# Fitting a minibinder to alanine racemase

How does a small protein hold on to a surface where charged and greasy side chains lie side by side? Charges are costly to pull out of water, while nonpolar groups reward being covered, so a binder has to accommodate both. That was the problem posed by this site on alanine racemase from the Rhizobium/Agrobacterium group.

The target sequence was: MNSNWVCWNGKGKPIMSHGPVLEVYLDHLVDNFNFVKNMAGAGVRTGAVVKSDAYGLGLTSVAHALYKSGCELFFVASLDEALKLRQSGILASIVVFDADIKRASGEFQRQKLVAVVNDRDDLKSIASAAGSMPYYLNIETGFSRFGLDVESVTSIERDGGFRHAWPVCLFTHLACSDNPQDGTNALQREKLLTASRAFPRVPLSLTASAGLWLDPSYHMDIARIGSALYGLNNARIYPNPLTPVVKLKAPVIDVHHVPVQQSVGYGGTFRTRRSSTLGVLPIGYKHGLPWACANRISVRLGSFIVPVVGRIAMEYTTIDLTDVPDAAKGRGRIVEFLFDEFGVDELASAAGANGQEILTRLGAGCPRNHIATALRSTG

The starting minibinder, 69 residues long, was: GDDSKTLYKSKDGRYQVFVKKGEYYLYAADKNPVMERVYELTKEEVEKLKSAPDEEILEVMKEIVKRRQ

Backbone model:
Amino acid sequence: MNSNWVCWNGKGKPIMSHGPVLEVYLDHLVDNFNFVKNMAGAGVRTGAVVKSDAYGLGLTSVAHALYKSGCELFFVASLDEALKLRQSGILASIVVFDADIKRASGEFQRQKLVAVVNDRDDLKSIASAAGSMPYYLNIETGFSRFGLDVESVTSIERDGGFRHAWPVCLFTHLACSDNPQDGTNALQREKLLTASRAFPRVPLSLTASAGLWLDPSYHMDIARIGSALYGLNNARIYPNPLTPVVKLKAPVIDVHHVPVQQSVGYGGTFRTRRSSTLGVLPIGYKHGLPWACANRISVRLGSFIVPVVGRIAMEYTTIDLTDVPDAAKGRGRIVEFLFDEFGVDELASAAGANGQEILTRLGAGCPRNHIATALRSTG
Amino acid sequence: GDDSKTLYKSKDGRYQVFVKKGEYYLYAADKNPVMERVYELTKEEVEKLKSAPDEEILEVMKEIVKRRQ
């Protein structure tokens, strides 16, 4: 029922929506995870990065779909996200990037969470904990955000600073994995390997999504799958092997005629070149549609592709329906912002942004509809 | 590259004892959840492992891990 408007009243049943909707295809997320797991091979454990509310797509829904499919390792940003996963019944390993170890050690132990040690103070907090507190040790190798450098790790090890508990993983983050020719990749790999000599048998994690397309010597023991899980092609592999995981839809809420030479939207950045029919969509930059996409994108209405015209307003976007037949362009008709080869990465390119930024903003700004099983073209 | 020497490895590889720079260590890989842990062994734990019959070494290792958790 997509030929009419939808109005949602909020009283325990959705009926018809008058605004945008972000459809989240959970089976596509699972497909992407399984794809990269198979690419990494049986010797590499793959964890799902679901931080920031699963990149805006819904933490609990995304994590449960992956958990049901066999994912045994999750990465989240905060204790609150980890608690949500535990409260929802996920028993897999959960690694918390931004652990407040000093204040939260009791909860980490109670909930069986894995901390991340970024500096000497974090390590002291591990040593002061009353019970077992497993942790990932972050190694500074050139990303320049967190981590102990190799000299510090060597000094601490020599002084017995890891005696109470070795890390359960050493990890770092590649700065330039999207460029296979960048020499930084090899330098960071070698620094991680050098630090690892202090910790025989401890698994290593060097790669996130884009790093899986580097030489297999980068894969190590544990891969942290973020962007690829969400269909984002940060490695720039063509044809894109990843499946899109979202669709963005909105109804046409107004259709009106304007004369030739009519300014459209703020600042007159678009002026009609003929007598035109315009449509209004109830989606703007409040919903995460990028302001910078003004005059730079199109939408799909059935079999028709029509341009977005004028600046994107806070709550509204205008489209040019002039070439659409009257039978196909009435109020309540549904448009798609992401269609065919134009996905989140392409929208991001039109905005001068990256796919993660676009996805997190759309997820925060739009109502979400989680779809557990999508109909697919057989292929 | 490492300076360690394996002294015992279970059939599935999930439990190992190794020596690094004169100190004894126990590697254990949990299955639920999956996690690799390494413990520096005490002198008492080393003596218990050294005195155990070969067929009992794995159970002694599992006991050590349980006490550490």

Every structure and every effect on binding here was computed rather than measured. Each variant was made from the best design so far, the incumbent, and compared with it.

## Val38 to Leu

Val38 to Leu gave a far worse predicted binder. In the binder's fourth strand, valine had rested against the target's Trp166, but with leucine no reliable complex emerged. Leucine branches farther from the backbone and favors strands less, which may have spoiled the fit. The starting design stayed.

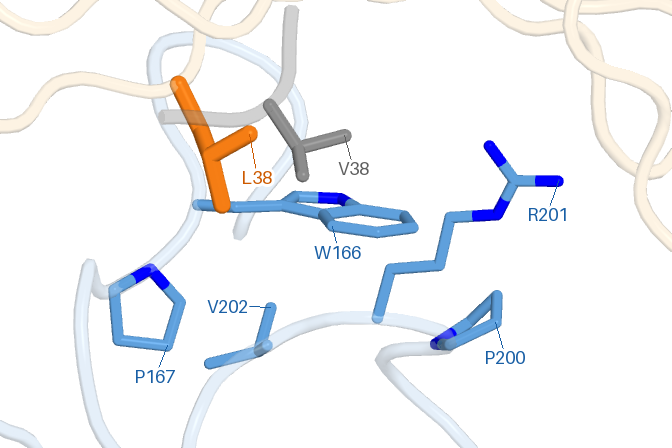
Val38 to Leu is shown near target Trp166, Pro167 and Val202, with the old side chain gray, the new one orange and target residues blue. The close-ups each come from a single predicted structure, whose polar contacts are dashed; the text counts only contacts that most of the models share.

## Gln16 to Tyr and Pro33 to Ser

The variant with Gln16 to Tyr and Pro33 to Ser was predicted to perform worse than the incumbent. Gln16, in the binder's second strand, had hydrogen-bonded to target Arg201, and the loop residue Pro33 had touched target Ser93. The variant could not be placed with confidence, so neither the bulkier ring nor a possibly looser loop could be singled out. Both mutations were dropped.

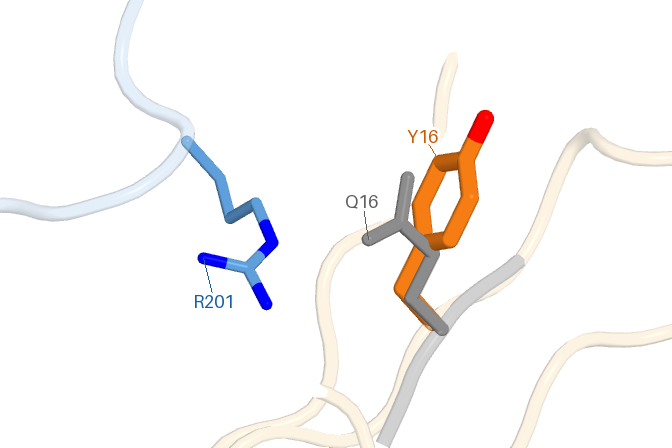
Gln16 to Tyr is shown beside target Arg201, with the variant laid onto the earlier pose.

## Val34 to Tyr, Glu36 to Leu, Glu40 to Arg and Arg68 to Gln

The computed verdict on Val34 to Tyr, Glu36 to Leu, Glu40 to Arg and Arg68 to Gln was a large loss, with no convincing pose. Binder Val34 had leaned on target Arg45, while binder Arg68 had only grazed target Ser132. The binder's Glu36 and Glu40 had formed salt bridges with target Arg45 and Arg163, respectively. Removing those acids and facing an arginine with another arginine plausibly hurt, and the set was discarded.

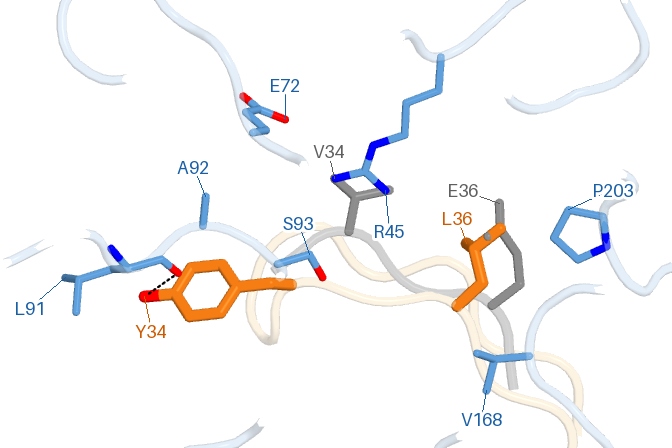
Val34 to Tyr and Glu36 to Leu are shown among target Arg45, Glu72, Ser93 and Pro203.

## Gln16 to Glu

For Gln16 to Glu, predicted binding was higher. The hydrogen bond to target Arg201 became a salt bridge, and the side chain also settled against that arginine. Glutamate has nearly the shape of glutamine, so it probably added a complementary charge without demanding more room. This variant became the incumbent.

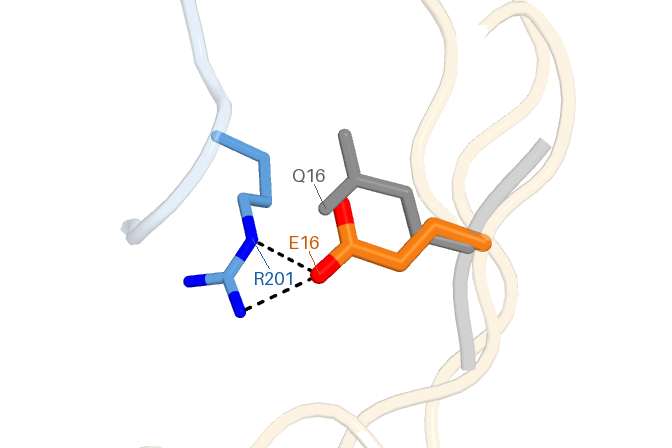
Gln16 to Glu is shown with target Arg201.

## Val34 to Ile and Met35 to Leu

With Val34 to Ile and Met35 to Leu, modelled recognition of the target was poorer than in the incumbent. Binder Ile34 kept target Arg45, reached Glu72 and made a backbone hydrogen bond to Ser93. Next door in the fourth strand, binder Leu35 kept target Pro134 but exchanged Val168 for Val114. These contacts did not readily explain the decline, and the pair was set aside.

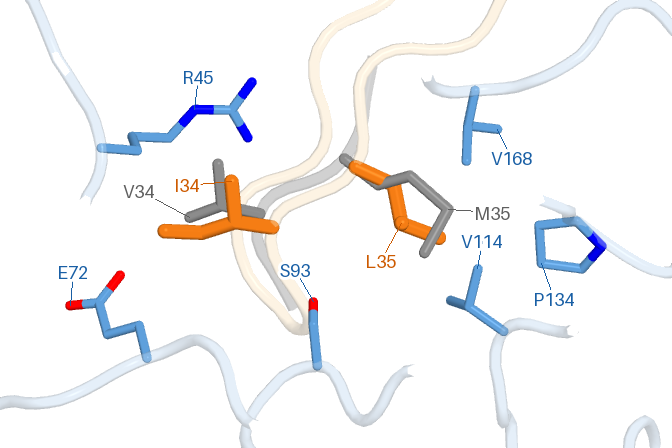
Val34 to Ile and Met35 to Leu are shown with target Arg45, Glu72, Val114 and Pro134.

## Phe18 to Glu, Lys20 to Trp, Glu36 to Asp and Glu40 to Tyr

The binder with Phe18 to Glu, Lys20 to Trp, Glu36 to Asp and Glu40 to Tyr was expected to bind far less avidly than the incumbent. Its Phe18 had covered target Trp166, Pro200 and Arg201, and its Lys20, Glu36 and Glu40 had paired with target Glu157, Arg45 and Arg163. The mutations put a charge where an aromatic ring had been and removed or shortened those charged partners. Without a trustworthy pose, blame could not be divided, and none was kept.

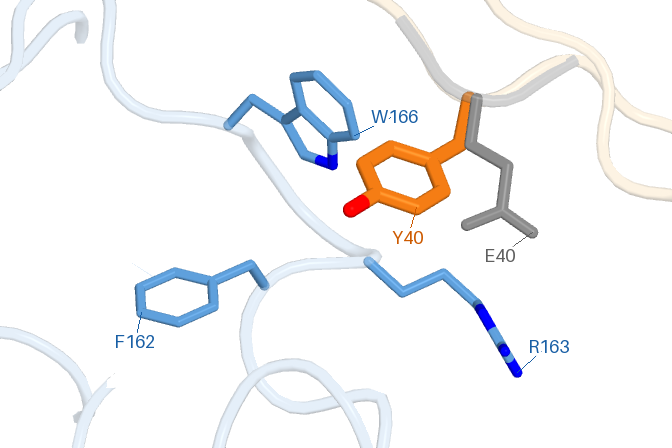
Glu40 to Tyr is shown near target Phe162, Arg163 and Trp166, with the variant laid onto the earlier pose.

## Met35 to Leu

Met35 to Leu alone made a worse predicted binder. Leucine retained target Pro134 and Val168 and added Val114, while binder Val34 gained a backbone hydrogen bond to target Arg45. Extra contacts evidently did not guarantee a better fit. Flexible methionine may have suited this pose better, and it stayed.

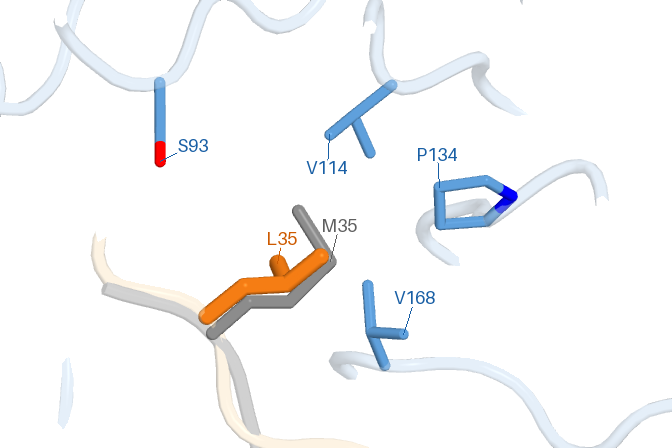
Met35 to Leu is shown among target Ser93, Val114, Pro134 and Val168.

## Val34 to Ile and Val38 to Ile

The variant with Val34 to Ile and Val38 to Ile performed far worse than the incumbent in the predictions. Binder Ile34 left target Arg45 for Glu72, Ala92 and Ser93, and binder Ile38 lay against target Val168 as well as Trp166. Their backbones hydrogen-bonded to those of target Leu91 and Trp166, respectively.

Meanwhile the binder's second strand gave ground: Glu16 lost its packing against target Arg201, Phe18 left target Pro200, and Lys20 lost its salt bridge to target Glu157. The gains may not have covered those losses, and the incumbent stood.

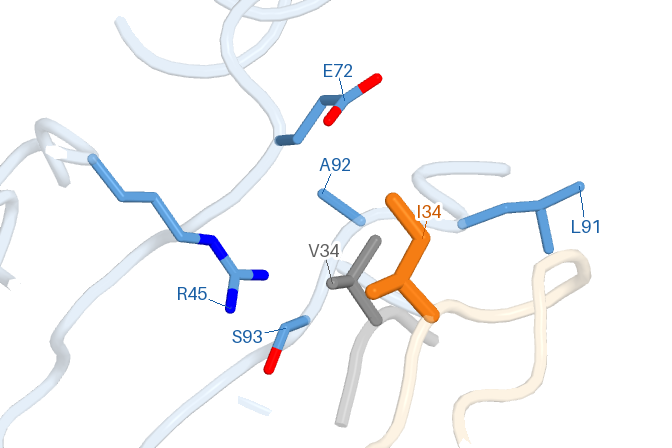
Val34 to Ile is shown near target Arg45, Glu72, Leu91 and Ser93, with the old binder laid onto the new pose.

## Glu36 to Gln

The predicted result of Glu36 to Gln was a loss. This fourth-strand residue still touched target Pro203, but its salt bridge to target Arg45 became a hydrogen bond, and binder Arg37 lost its hydrogen bond to target Ser132. Since the shape hardly changed, the charge probably mattered, mirroring the result at binder position 16. Glutamate was retained.

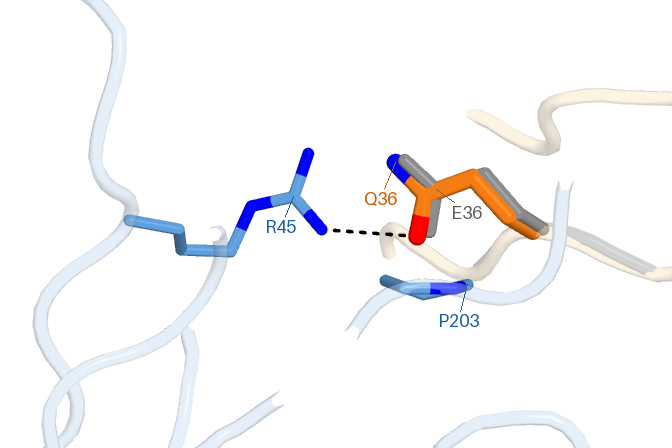
Glu36 to Gln is shown with target Arg45 and Pro203.

## Val34 to Ile, Met35 to Leu, Val38 to Ile and Glu40 to Pro

For Val34 to Ile, Met35 to Leu, Val38 to Ile and Glu40 to Pro, computed binding was higher, and the pose shifted. The isoleucines again made backbone hydrogen bonds with target Leu91 and Trp166, at the same cost to the binder's second strand. Binder Leu35 now lay against target Lys112 and Pro134. Binder Pro40 gave up the salt bridge to target Arg163 but nestled against that residue, Ala165 and Trp166. Elsewhere, binder Asp30 gained a salt bridge to target Lys112, and binder Asn32 and Pro33 reached target Leu91 and Arg86.

Three of these mutations had fared badly in earlier variants. Proline's compact, rigid ring may have helped them settle into a different arrangement, but it was never tested alone, so the credit belonged to the combination. All four were carried forward.

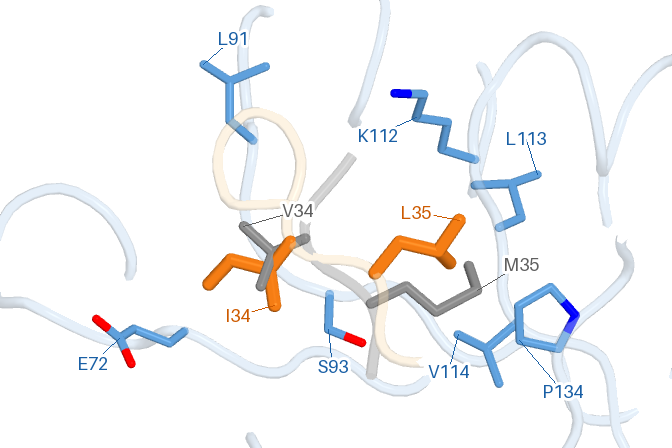
Val34 to Ile and Met35 to Leu are shown near target Glu72, Leu91, Lys112 and Pro134, with the old binder laid onto the new pose.

## Lys20 to His and Ala28 to Ser

With Lys20 to His and Ala28 to Ser, predicted recognition improved over the incumbent. Histidine touched target Pro200 as lysine had, and position 28, in the binder's third strand, had no lasting target contact either way. With lysine's salt bridge already gone, a ring may have been a better neighbor for proline, but the contacts did not reveal which mutation helped. Both entered the incumbent.

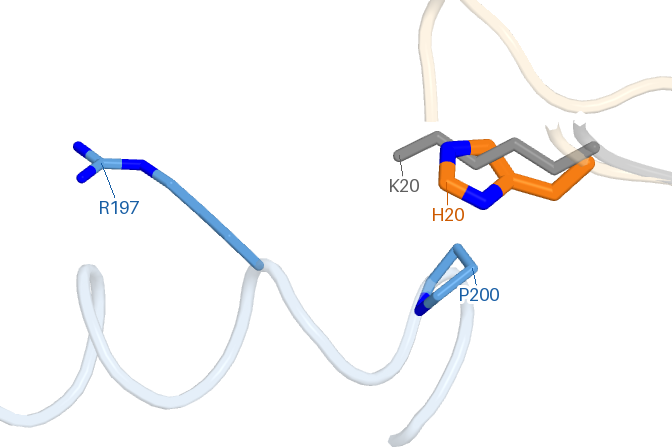
Lys20 to His is shown with target Arg197 and Pro200.

## Ser4 to Ile, His20 to Tyr, Ile34 to Leu and Glu36 to Ala

The binder with Ser4 to Ile, His20 to Tyr, Ile34 to Leu and Glu36 to Ala was expected to bind much less avidly than the incumbent. The pose moved, although binder Tyr20 still met target Pro200. Binder Ile4 touched target Arg201 without serine's hydrogen bond, and binder Thr6 lost its bond there too. Binder Leu34 moved to target Arg45 and Leu73, abandoning the backbone bond to Leu91. The salt bridges from binder positions 36 and 30 to target Arg45 and Lys112 also vanished. Losing so much polar anchoring probably hurt, and the set was rejected.

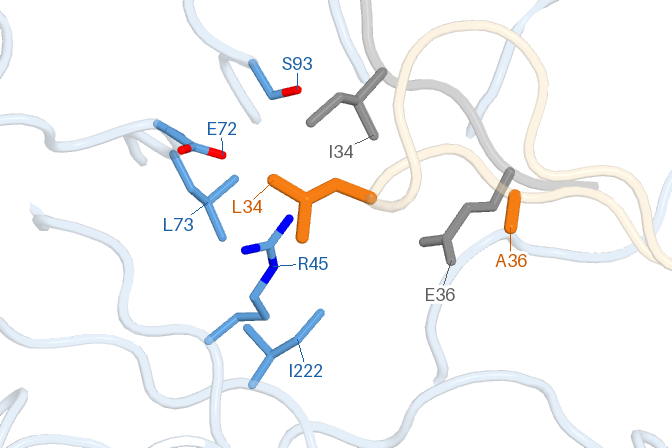
Ile34 to Leu and Glu36 to Ala are shown near target Arg45, Glu72 and Leu73, with the old binder laid onto the new pose.

## Arg37 to Met

Arg37 to Met produced a worse binder in the modelling. This fourth-strand arginine had only brushed target Ser132, Pro134 and Val168, whereas methionine pressed against Ser132, Met133 and Pro134. Binder Arg68 gained a backbone hydrogen bond to target Ser132, but binder Tyr39 lost its contact with target Ala165. Closer packing may have disturbed that neighbor, and arginine stayed.

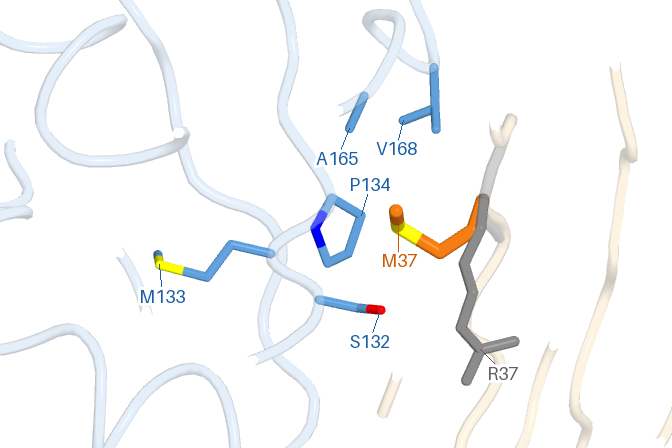
Arg37 to Met is shown with target Ser132, Met133, Pro134 and Ala165.

## Arg37 to Ala

The Arg37 to Ala variant was predicted to perform far worse than the incumbent. Alanine scarcely reached target Ser132 and Val168. In the binder's loop, Ile34 gained contact with target Leu91 and a backbone hydrogen bond to Ser93, but binder Asn32 and Pro33 came away from Leu91, and Pro33 from target Arg86. A long side chain at position 37 may have supported the pose indirectly, since arginine's light contacts did not explain so large a loss. The mutation was dropped.

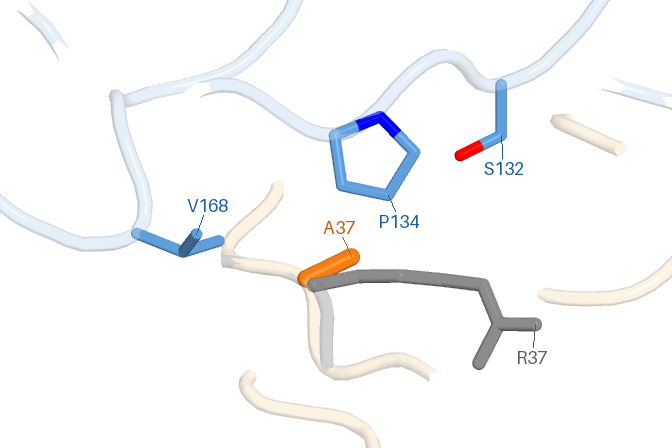
Arg37 to Ala is shown with target Ser132, Pro134 and Val168.

## What the predictions favored

The best design combined Gln16 to Glu, Lys20 to His, Ala28 to Ser, Val34 to Ile, Met35 to Leu, Val38 to Ile and Glu40 to Pro. Its interface was confidently modelled, and its predicted binding was far better than at the start.

Its sequence was: GDDSKTLYKSKDGRYEVFVHKGEYYLYSADKNPILERIYPLTKEEVEKLKSAPDEEILEVMKEIVKRRQ

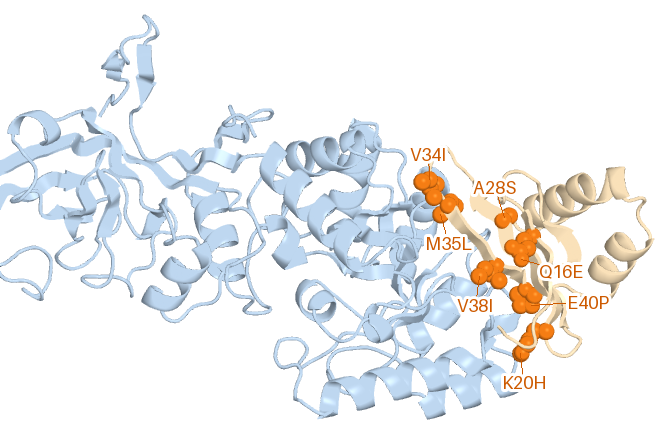
The whole final complex is shown with the target pale blue, the binder pale orange and the side chains that differ from the start as orange spheres.

The predictions most clearly favored glutamates at binder positions 16 and 36, facing target Arg201 and Arg45. In the best design, binder Ser4 and Thr6 also hydrogen-bonded to Arg201, binder Asp30 paired with target Lys112, and binder His20 rested on target Pro200.

Around target Trp166, they favored aromatic and nonpolar cover from binder Phe18, Tyr25, Ile38 and Pro40, with backbone hydrogen bonds from binder positions 34 and 38. The binder's Ile34, Leu35, Ile38 and Pro40 were favored as a set, although the subsets tried were not. The changes to avoid were neutralizing Glu36, putting leucine at position 38, and trading Arg37 for methionine or alanine, however idle that arginine looked.